Scientist: This site on a bacterial Sel1 repeat family protein mixes aromatic and aliphatic side chains with charged ones, so a binder has to cover greasy surface without stranding polar groups. Ours is a nanobody, and both chains are numbered sequentially, with no antibody scheme.

The target is: MSRAFVKEDDHEREPQYRLPDPDSPYYDEAAAWALIQGADEGNSRSAELATGYRWGDPALKEHMRAILERAQAEGEDRVAQLARRFLRAAG

The starting nanobody is: EVQLVESGGGLVQPGRSLTLSCAASGFKIGLLGLGWYRQAPGKQRELVAAILVASIDYADSVKGRFTISRDNAKNSIYLQMNSLRPEDTALYYCAALNYYRNLEYWGQGTQVTVSS

In silico complex, binder last:
Amino acid sequence: MSRAFVKEDDHEREPQYRLPDPDSPYYDEAAAWALIQGADEGNSRSAELATGYRWGDPALKEHMRAILERAQAEGEDRVAQLARRFLRAAG
Amino acid sequence: EVQLVESGGGLVQPGRSLTLSCAASGFKIGLLGLGWYRQAPGKQRELVAAILVASIDYADSVKGRFTISRDNAKNSIYLQMNSLRPEDTALYYCAALNYYRNLEYWGQGTQVTVSS
């Protein structure tokens, strides 16, 4: 079954991260989620390689703030913890 | 039981409007990426609209005519479809993606038919 919200490139199979085409207007938010997933799984490096962003990259700050706010509102403590950790690293 | 259930499809004339609804039960949608897909006979399934926590995207063929929205309190997702055309005829699926848990949920689909 196709994964929702993912455009797949015929040249390379995506690993476990759900990343759309890099030109997609929601690529950065999907990348922020991939970094959270990678950090939670103890494999931040694989998420950095897949997304092209380093942990704490300022380009993702606004997306991480939005994720943090939503996670707090929804009581999702682990997601909130990881988003805060990213934001601290971003400065 | 975990479900996404679409409603609001039907037969309409070109130029008219429909609102599709999708109710989630058994899980909360608040952090999820949400979308509507469609599949016409003989065609591949295509993304129509996606709404994440902060991002929204639309297929080029529906921009300006369709609007995706979410109501986290009602655990529901919507697609407002205006200025419908015969080429919008398809089975429309609601989808939800838990990026954090790598889980996806799909509805059964609701038929939209735009015809004179």
């Amino acid at each position: 079954m196709s994964r929702a919200f993912v455009k797949e490139d015929d040249h390379e199979r995506e690993p476990q991260y759900r990343l759309p085409d890099p030109d997609s207007p929601y690529y950065d938010e999907a990348a922020a989620w991939a970094l959270i997933q990678g950090a939670d799984e103890g494999n931040s490096r694989s998420a950095e390689l897949a997304t092209g962003y380093r942990w704490g990259d300022p380009a993702l700050k606004e997306h991480m703030r939005a994720i943090l706010e939503r996670a707090q509102a929804e009581g999702e403590d682990r997601v909130a913890q990881l988003a805060r950790r990213f934001l601290r690293a971003a400065g | 039981e975990v479900q996404l259930v679409e409603s609001g499809g039907g037969l309409v004339q070109p130029g008219r409007s429909l609102t599709l609804s999708c109710a989630a039960s058994g899980f909360k949608i608040g952090l999820l990426g949400l979308g509507w897909y469609r599949q016409a006979p003989g065609k591949q399934r295509e993304l129509v609209a996606a709404i994440l926590v902060a991002s929204i995207d639309y297929a080029d063929s529906v921009k300006g005519r369709f609007t995706i929205s979410r109501d986290n309190a009602k655990n529901s997702i919507y697609l407002q479809m205006n200025s419908l055309r015969p080429e919008d005829t398809a089975l429309y699926y609601c989808a939800a993606l838990n990026y954090y848990r790598n889980l996806e949920y799909w509805g059964q689909g609701t038929q939209v038919t735009v015809s004179s």

Colleague: Every structure and every shift in binding we discuss is computed, with no measurement behind it.

Scientist: What does Gly33Arg do in the nanobody's CDR1?

Colleague: Computed binding goes down sharply. Glycine has no lasting contact, whereas arginine lies against target Tyr26 and hydrogen-bonds to it. However, binder Gly30 and Val53 lose their contacts with target Arg70, which may outweigh the gain.

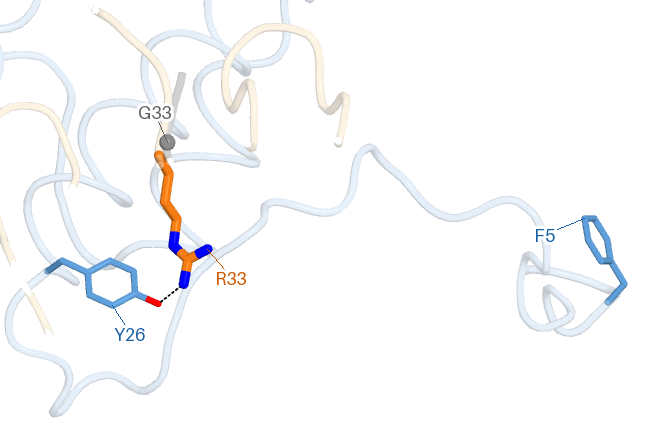
Gly33Arg near target Phe5 and Tyr26, with the old side chain gray, the new one orange and target residues blue. In every panel, a dashed line is a polar contact in that particular model; only those that persist from model to model count as bonds in the text.

Scientist: And Leu31Lys, in the same loop?

Colleague: It scores far below the start. Leucine nestles among target Trp33, Arg70, Ala71 and Glu76. The lysine candidate has no reliable modelled arrangement, so I can only infer that a charge is costly in this partly nonpolar niche.

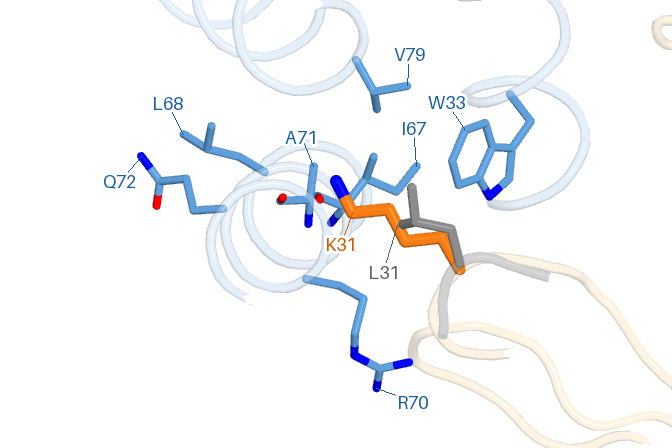
Leu31Lys overlaid on the earlier pose, near target Trp33, Arg70 and Ala71.

Scientist: What about Asn102Gly in CDR3?

Colleague: That substitution is expected to reduce affinity greatly. Asparagine rests against target Arg18 and hydrogen-bonds to it, while glycine keeps no steady contact. Losing an amide suited to arginine's guanidinium group is a likely cause.

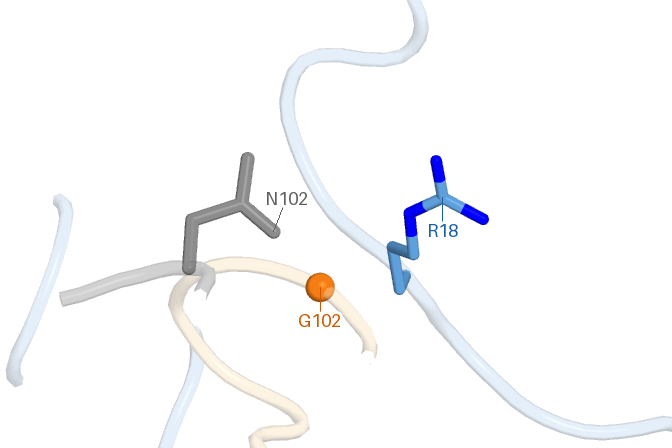
Asn102Gly beside target Arg18, with the old binder overlaid on the new pose.

Scientist: How does Leu31Tyr fare?

Colleague: Computed binding falls steeply. Leucine's fit beside target Trp33 and Ala71 gives way to an uncertain placement. With lysine also disfavored, the niche seems to prefer a compact nonpolar side chain.

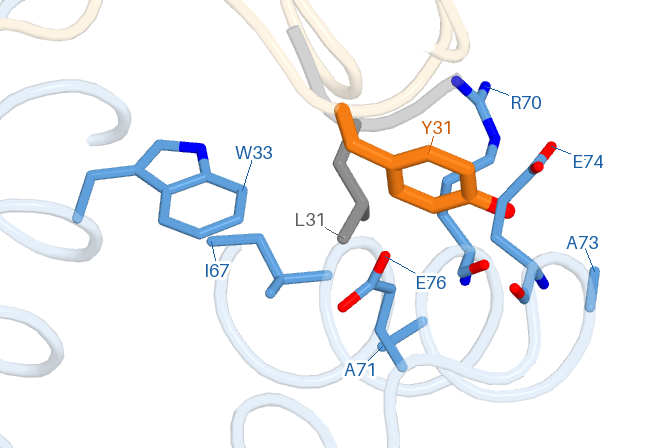
Leu31Tyr overlaid on the earlier pose, near target Trp33, Arg70, Ala71 and Glu76.

Scientist: What happens with Tyr99Lys in CDR3?

Colleague: It scores far below the start. Tyrosine lies against target Arg18, Ala30 and Trp33, and the lysine's contacts cannot be trusted. Plausibly it both removes a broad packing surface and brings positive charge near that arginine.

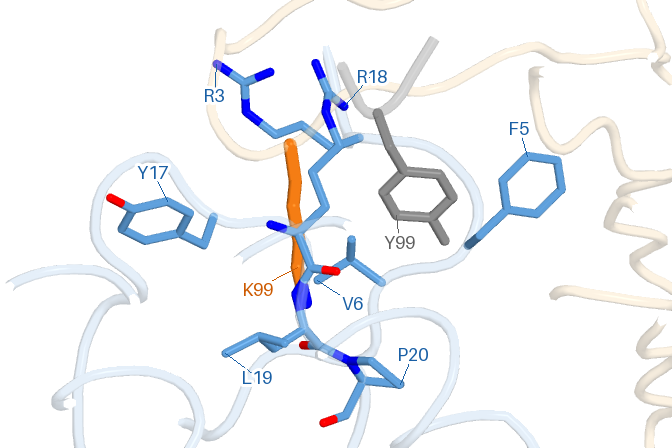
Tyr99Lys overlaid on the earlier pose, near target Phe5, Tyr17 and Arg18.

Scientist: And Gly30Arg in CDR1?

Colleague: Affinity is expected to drop greatly. Glycine makes a backbone hydrogen bond to target Arg70. The candidate has no dependable structure, but a second arginine there could cause crowding or repulsion.

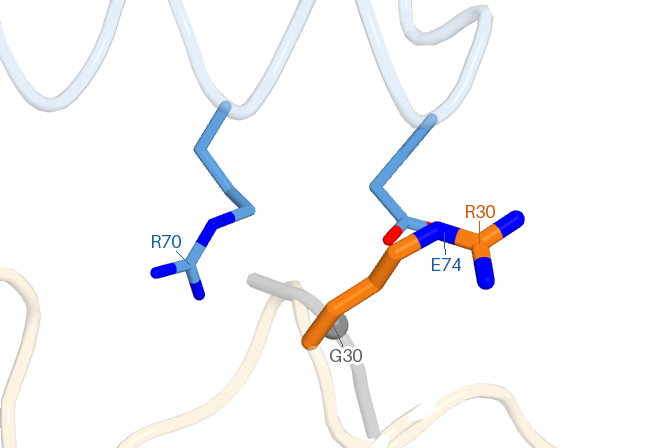
Gly30Arg overlaid on the earlier pose, near target Arg70 and Glu74.

Scientist: What does Tyr100Phe do in CDR3?

Colleague: Computed binding goes up, and this becomes the working design. Tyrosine touches target Trp33, Ile36, Asp40 and Val79, and hydrogen-bonds to Asp40. Phenylalanine gives up that bond but keeps the packing and also reaches target Arg78 and Leu82. This largely hydrophobic patch apparently accommodates the ring better without its hydroxyl.

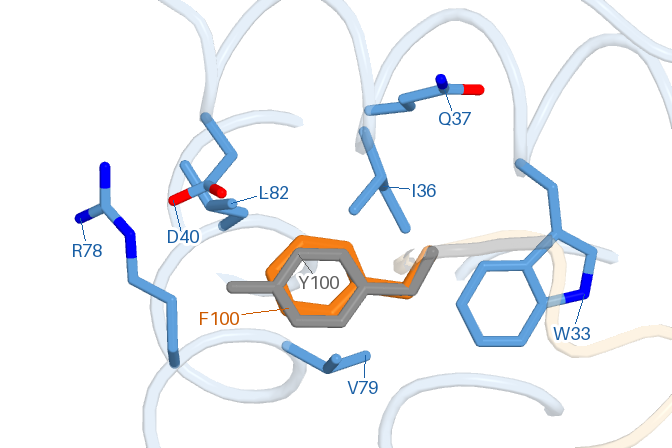
Tyr100Phe among target Trp33, Ile36, Asp40, Arg78, Val79 and Leu82.

Scientist: With Phe100 in place, how does Gly30Tyr compare?

Colleague: It scores far below the working design. Whether the backbone bond to target Arg70 survives is unclear, because the complex is poorly defined. Tyrosine is uncharged yet fares like arginine, which points to bulk or the loss of glycine's backbone freedom.

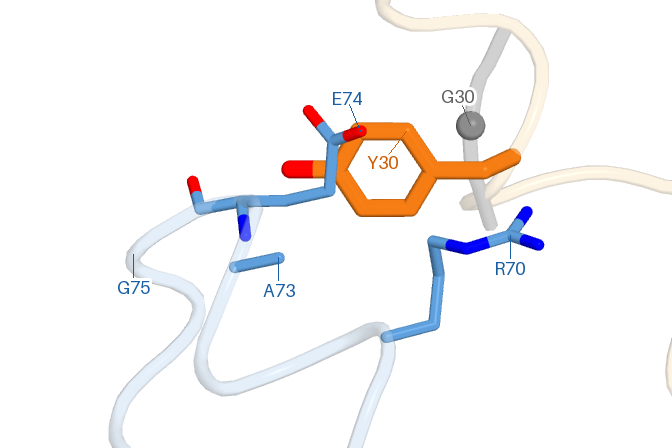
Gly30Tyr overlaid on the earlier pose, near target Arg70, Ala73 and Glu74.

Scientist: What about Lys28Thr in CDR1?

Colleague: It is expected to reduce affinity, so lysine stays. Lysine forms a salt bridge with target Glu74 in the starting model, but here it only grazes that residue, as does threonine. Lost charge attraction is possible, though the contacts do not explain the result.

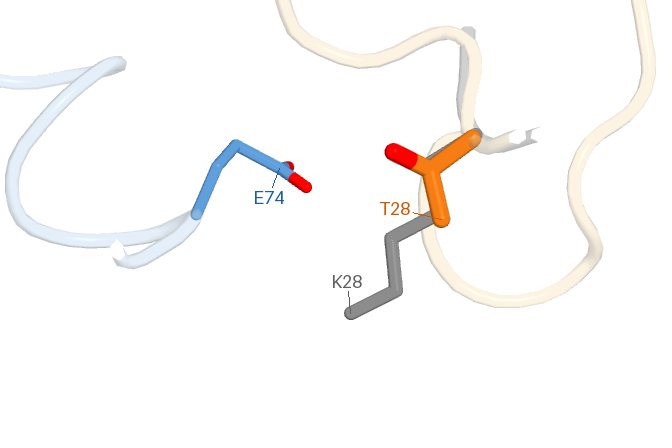
Lys28Thr beside target Glu74.

Scientist: And Leu32Tyr, further along that loop?

Colleague: Computed binding is about unchanged, and leucine stays. Neither side chain holds on to the target. Binder Leu47 picks up a contact with target Tyr26, without evident benefit.

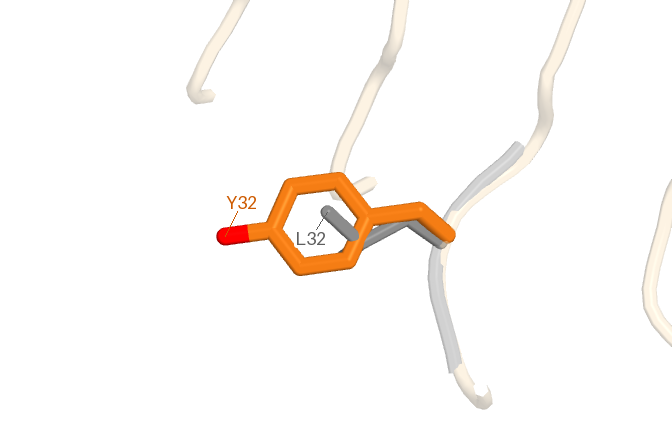
Leu32Tyr, with no target residue close enough to draw.

Scientist: How does Phe100Ser come out?

Colleague: Computed binding goes far down. Phenylalanine covers the patch around target Trp33, Ile36, Val79 and Leu82. The serine candidate cannot be placed with confidence, but so small and polar a residue would presumably leave that patch uncovered.

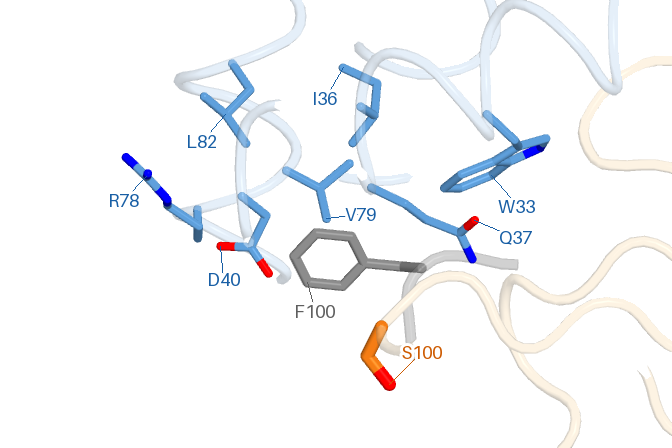
Phe100Ser among target Trp33, Ile36, Val79 and Leu82.

Scientist: What does Asn102Tyr do?

Colleague: It is expected to reduce affinity substantially. Asparagine hydrogen-bonds to target Arg18, and no trustworthy geometry emerges for tyrosine. Taken with the glycine result, this suggests a need for a modestly sized polar group.

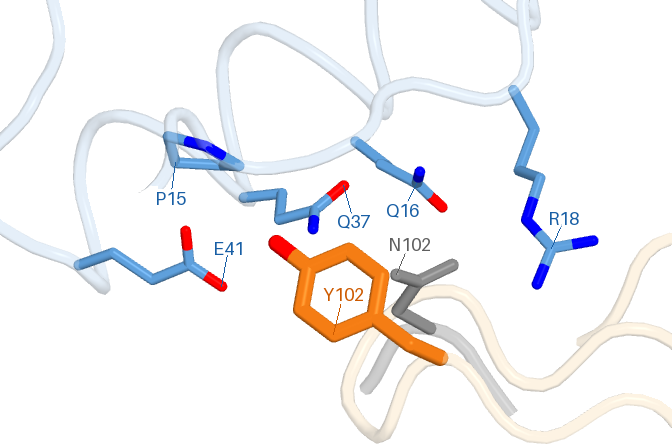
Asn102Tyr overlaid on the earlier pose, near target Pro15, Gln16 and Arg18.

Scientist: And Ala54Ser in CDR2?

Colleague: That substitution is expected to enhance affinity, and it joins Phe100 in the working design. Alanine bonds to target Glu29 only through its backbone. Serine keeps that bond and adds hydrogen bonds to target Glu29 and His63, so its hydroxyl seems to satisfy polar neighbors with little extra bulk.

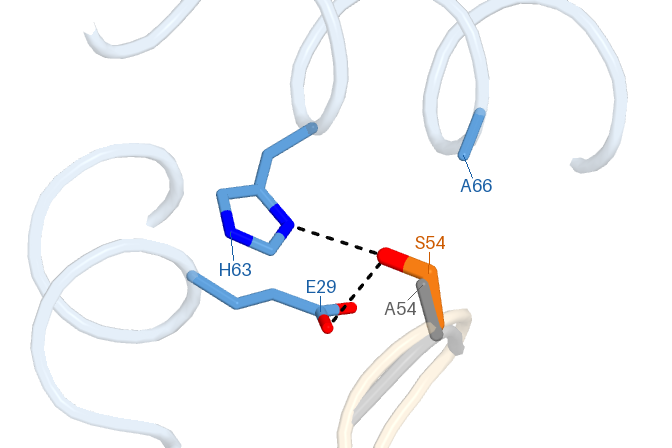
Ala54Ser beside target Glu29, His63 and Ala66.

Scientist: What does Lys28Thr do now that Ser54 is present?

Colleague: It scores about level with the working design and is not adopted. Both residues again only brush target Glu74. The earlier penalty does not recur, so the case for a charge here is weak.

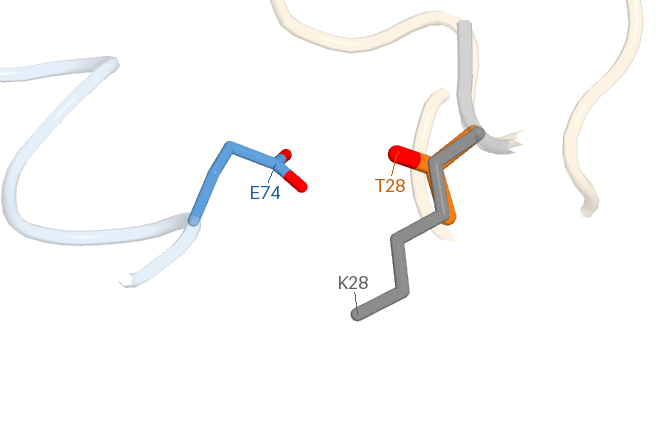
Lys28Thr next to target Glu74.

Scientist: How about Leu103Lys in CDR3?

Colleague: This candidate scores above the working design and replaces it. Neither leucine nor lysine makes a persistent contact with the target, so the contacts leave the gain unexplained.

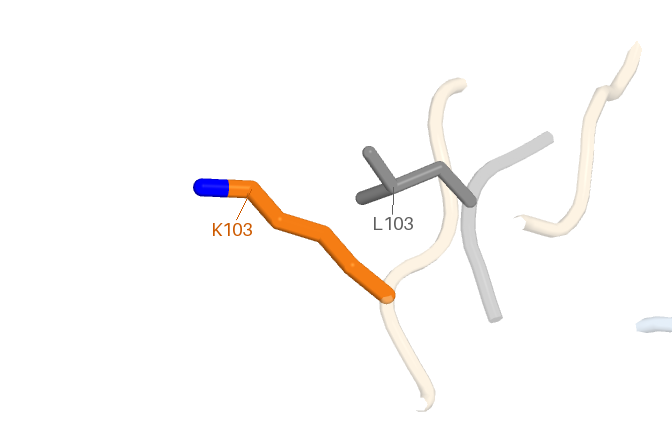
Leu103Lys, with no target residue near enough to show.

Scientist: What happens with Tyr99Leu?

Colleague: Computed binding goes down, and tyrosine stays. Leucine still meets target Arg18 and Trp33 but misses Ala30. Among other shifts, binder Glu104 and Trp106 lose target Ala4, while binder Arg101 gains a salt bridge to target Asp40. As with lysine, the aromatic ring's breadth may be what is missing.

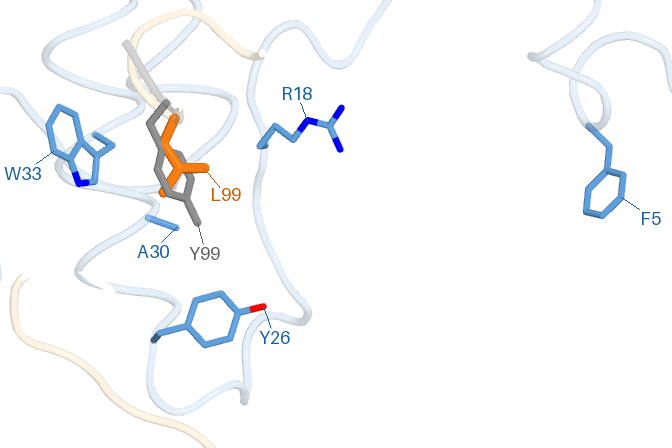
Tyr99Leu among target Arg18, Ala30 and Trp33.

Scientist: And Ala96Ile, near the beginning of CDR3?

Colleague: It scores far below the working design. Alanine only skims target Phe5, and the isoleucine candidate has no credible docked structure. A larger, branched side chain might crowd the interface or distort the loop, but that is conjecture.

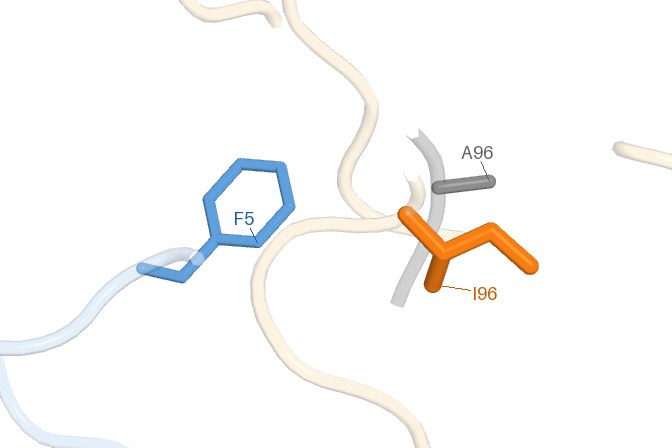
Ala96Ile overlaid on the earlier pose, near target Phe5.

Scientist: What does Ser54Thr do?

Colleague: It is expected to reduce affinity, so serine stays. Threonine keeps the backbone bond to target Glu29 and the hydrogen bonds to Glu29 and His63. The contacts do not distinguish the two, although the extra methyl group may fit awkwardly.

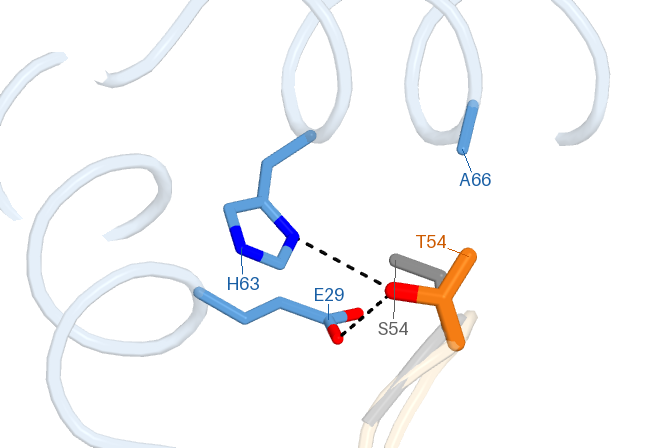
Ser54Thr beside target Glu29, His63 and Ala66.

Scientist: Which design is best overall?

Colleague: The one carrying Ala54Ser, Tyr100Phe and Leu103Lys. It scores far above the start, and its interface is predicted with confidence.

Its sequence is: EVQLVESGGGLVQPGRSLTLSCAASGFKIGLLGLGWYRQAPGKQRELVAAILVSSIDYADSVKGRFTISRDNAKNSIYLQMNSLRPEDTALYYCAALNYFRNKEYWGQGTQVTVSS

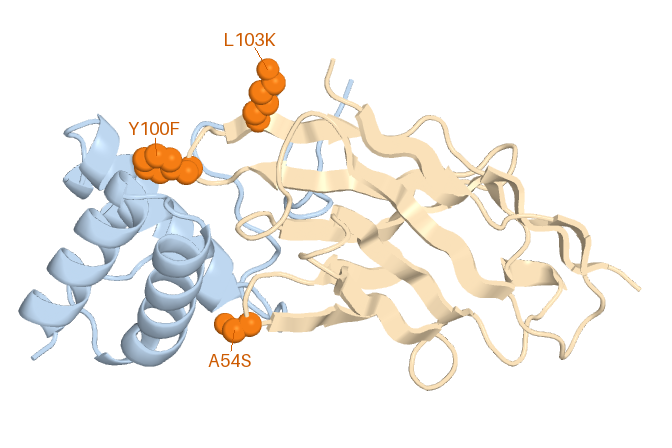
The whole final complex, with the target pale blue, the binder pale orange and the side chains that differ from the start as orange spheres.

Scientist: So what does this target want from a binder?

Colleague: The predictions favor nonpolar and aromatic cover around target Trp33, supplied by binder Leu31, Tyr99 and Phe100. They also favor small polar side chains with partners in reach: binder Ser54 for target Glu29 and His63, and binder Asn102 for target Arg18. Lysine is preferred to leucine at binder position 103, for no clear structural reason.

The modelled interface also includes CDR2 packing against target Tyr26 and a salt bridge from binder Glu104 to target Arg18, though no substitution probes those binder residues.

On the binder, the predictions argue against putting large side chains in place of Gly30, Gly33 or Ala96, lysine or tyrosine at 31, threonine at 54, and glycine or tyrosine at 102. They also disfavor giving up the aromatic ring at either 99 or 100.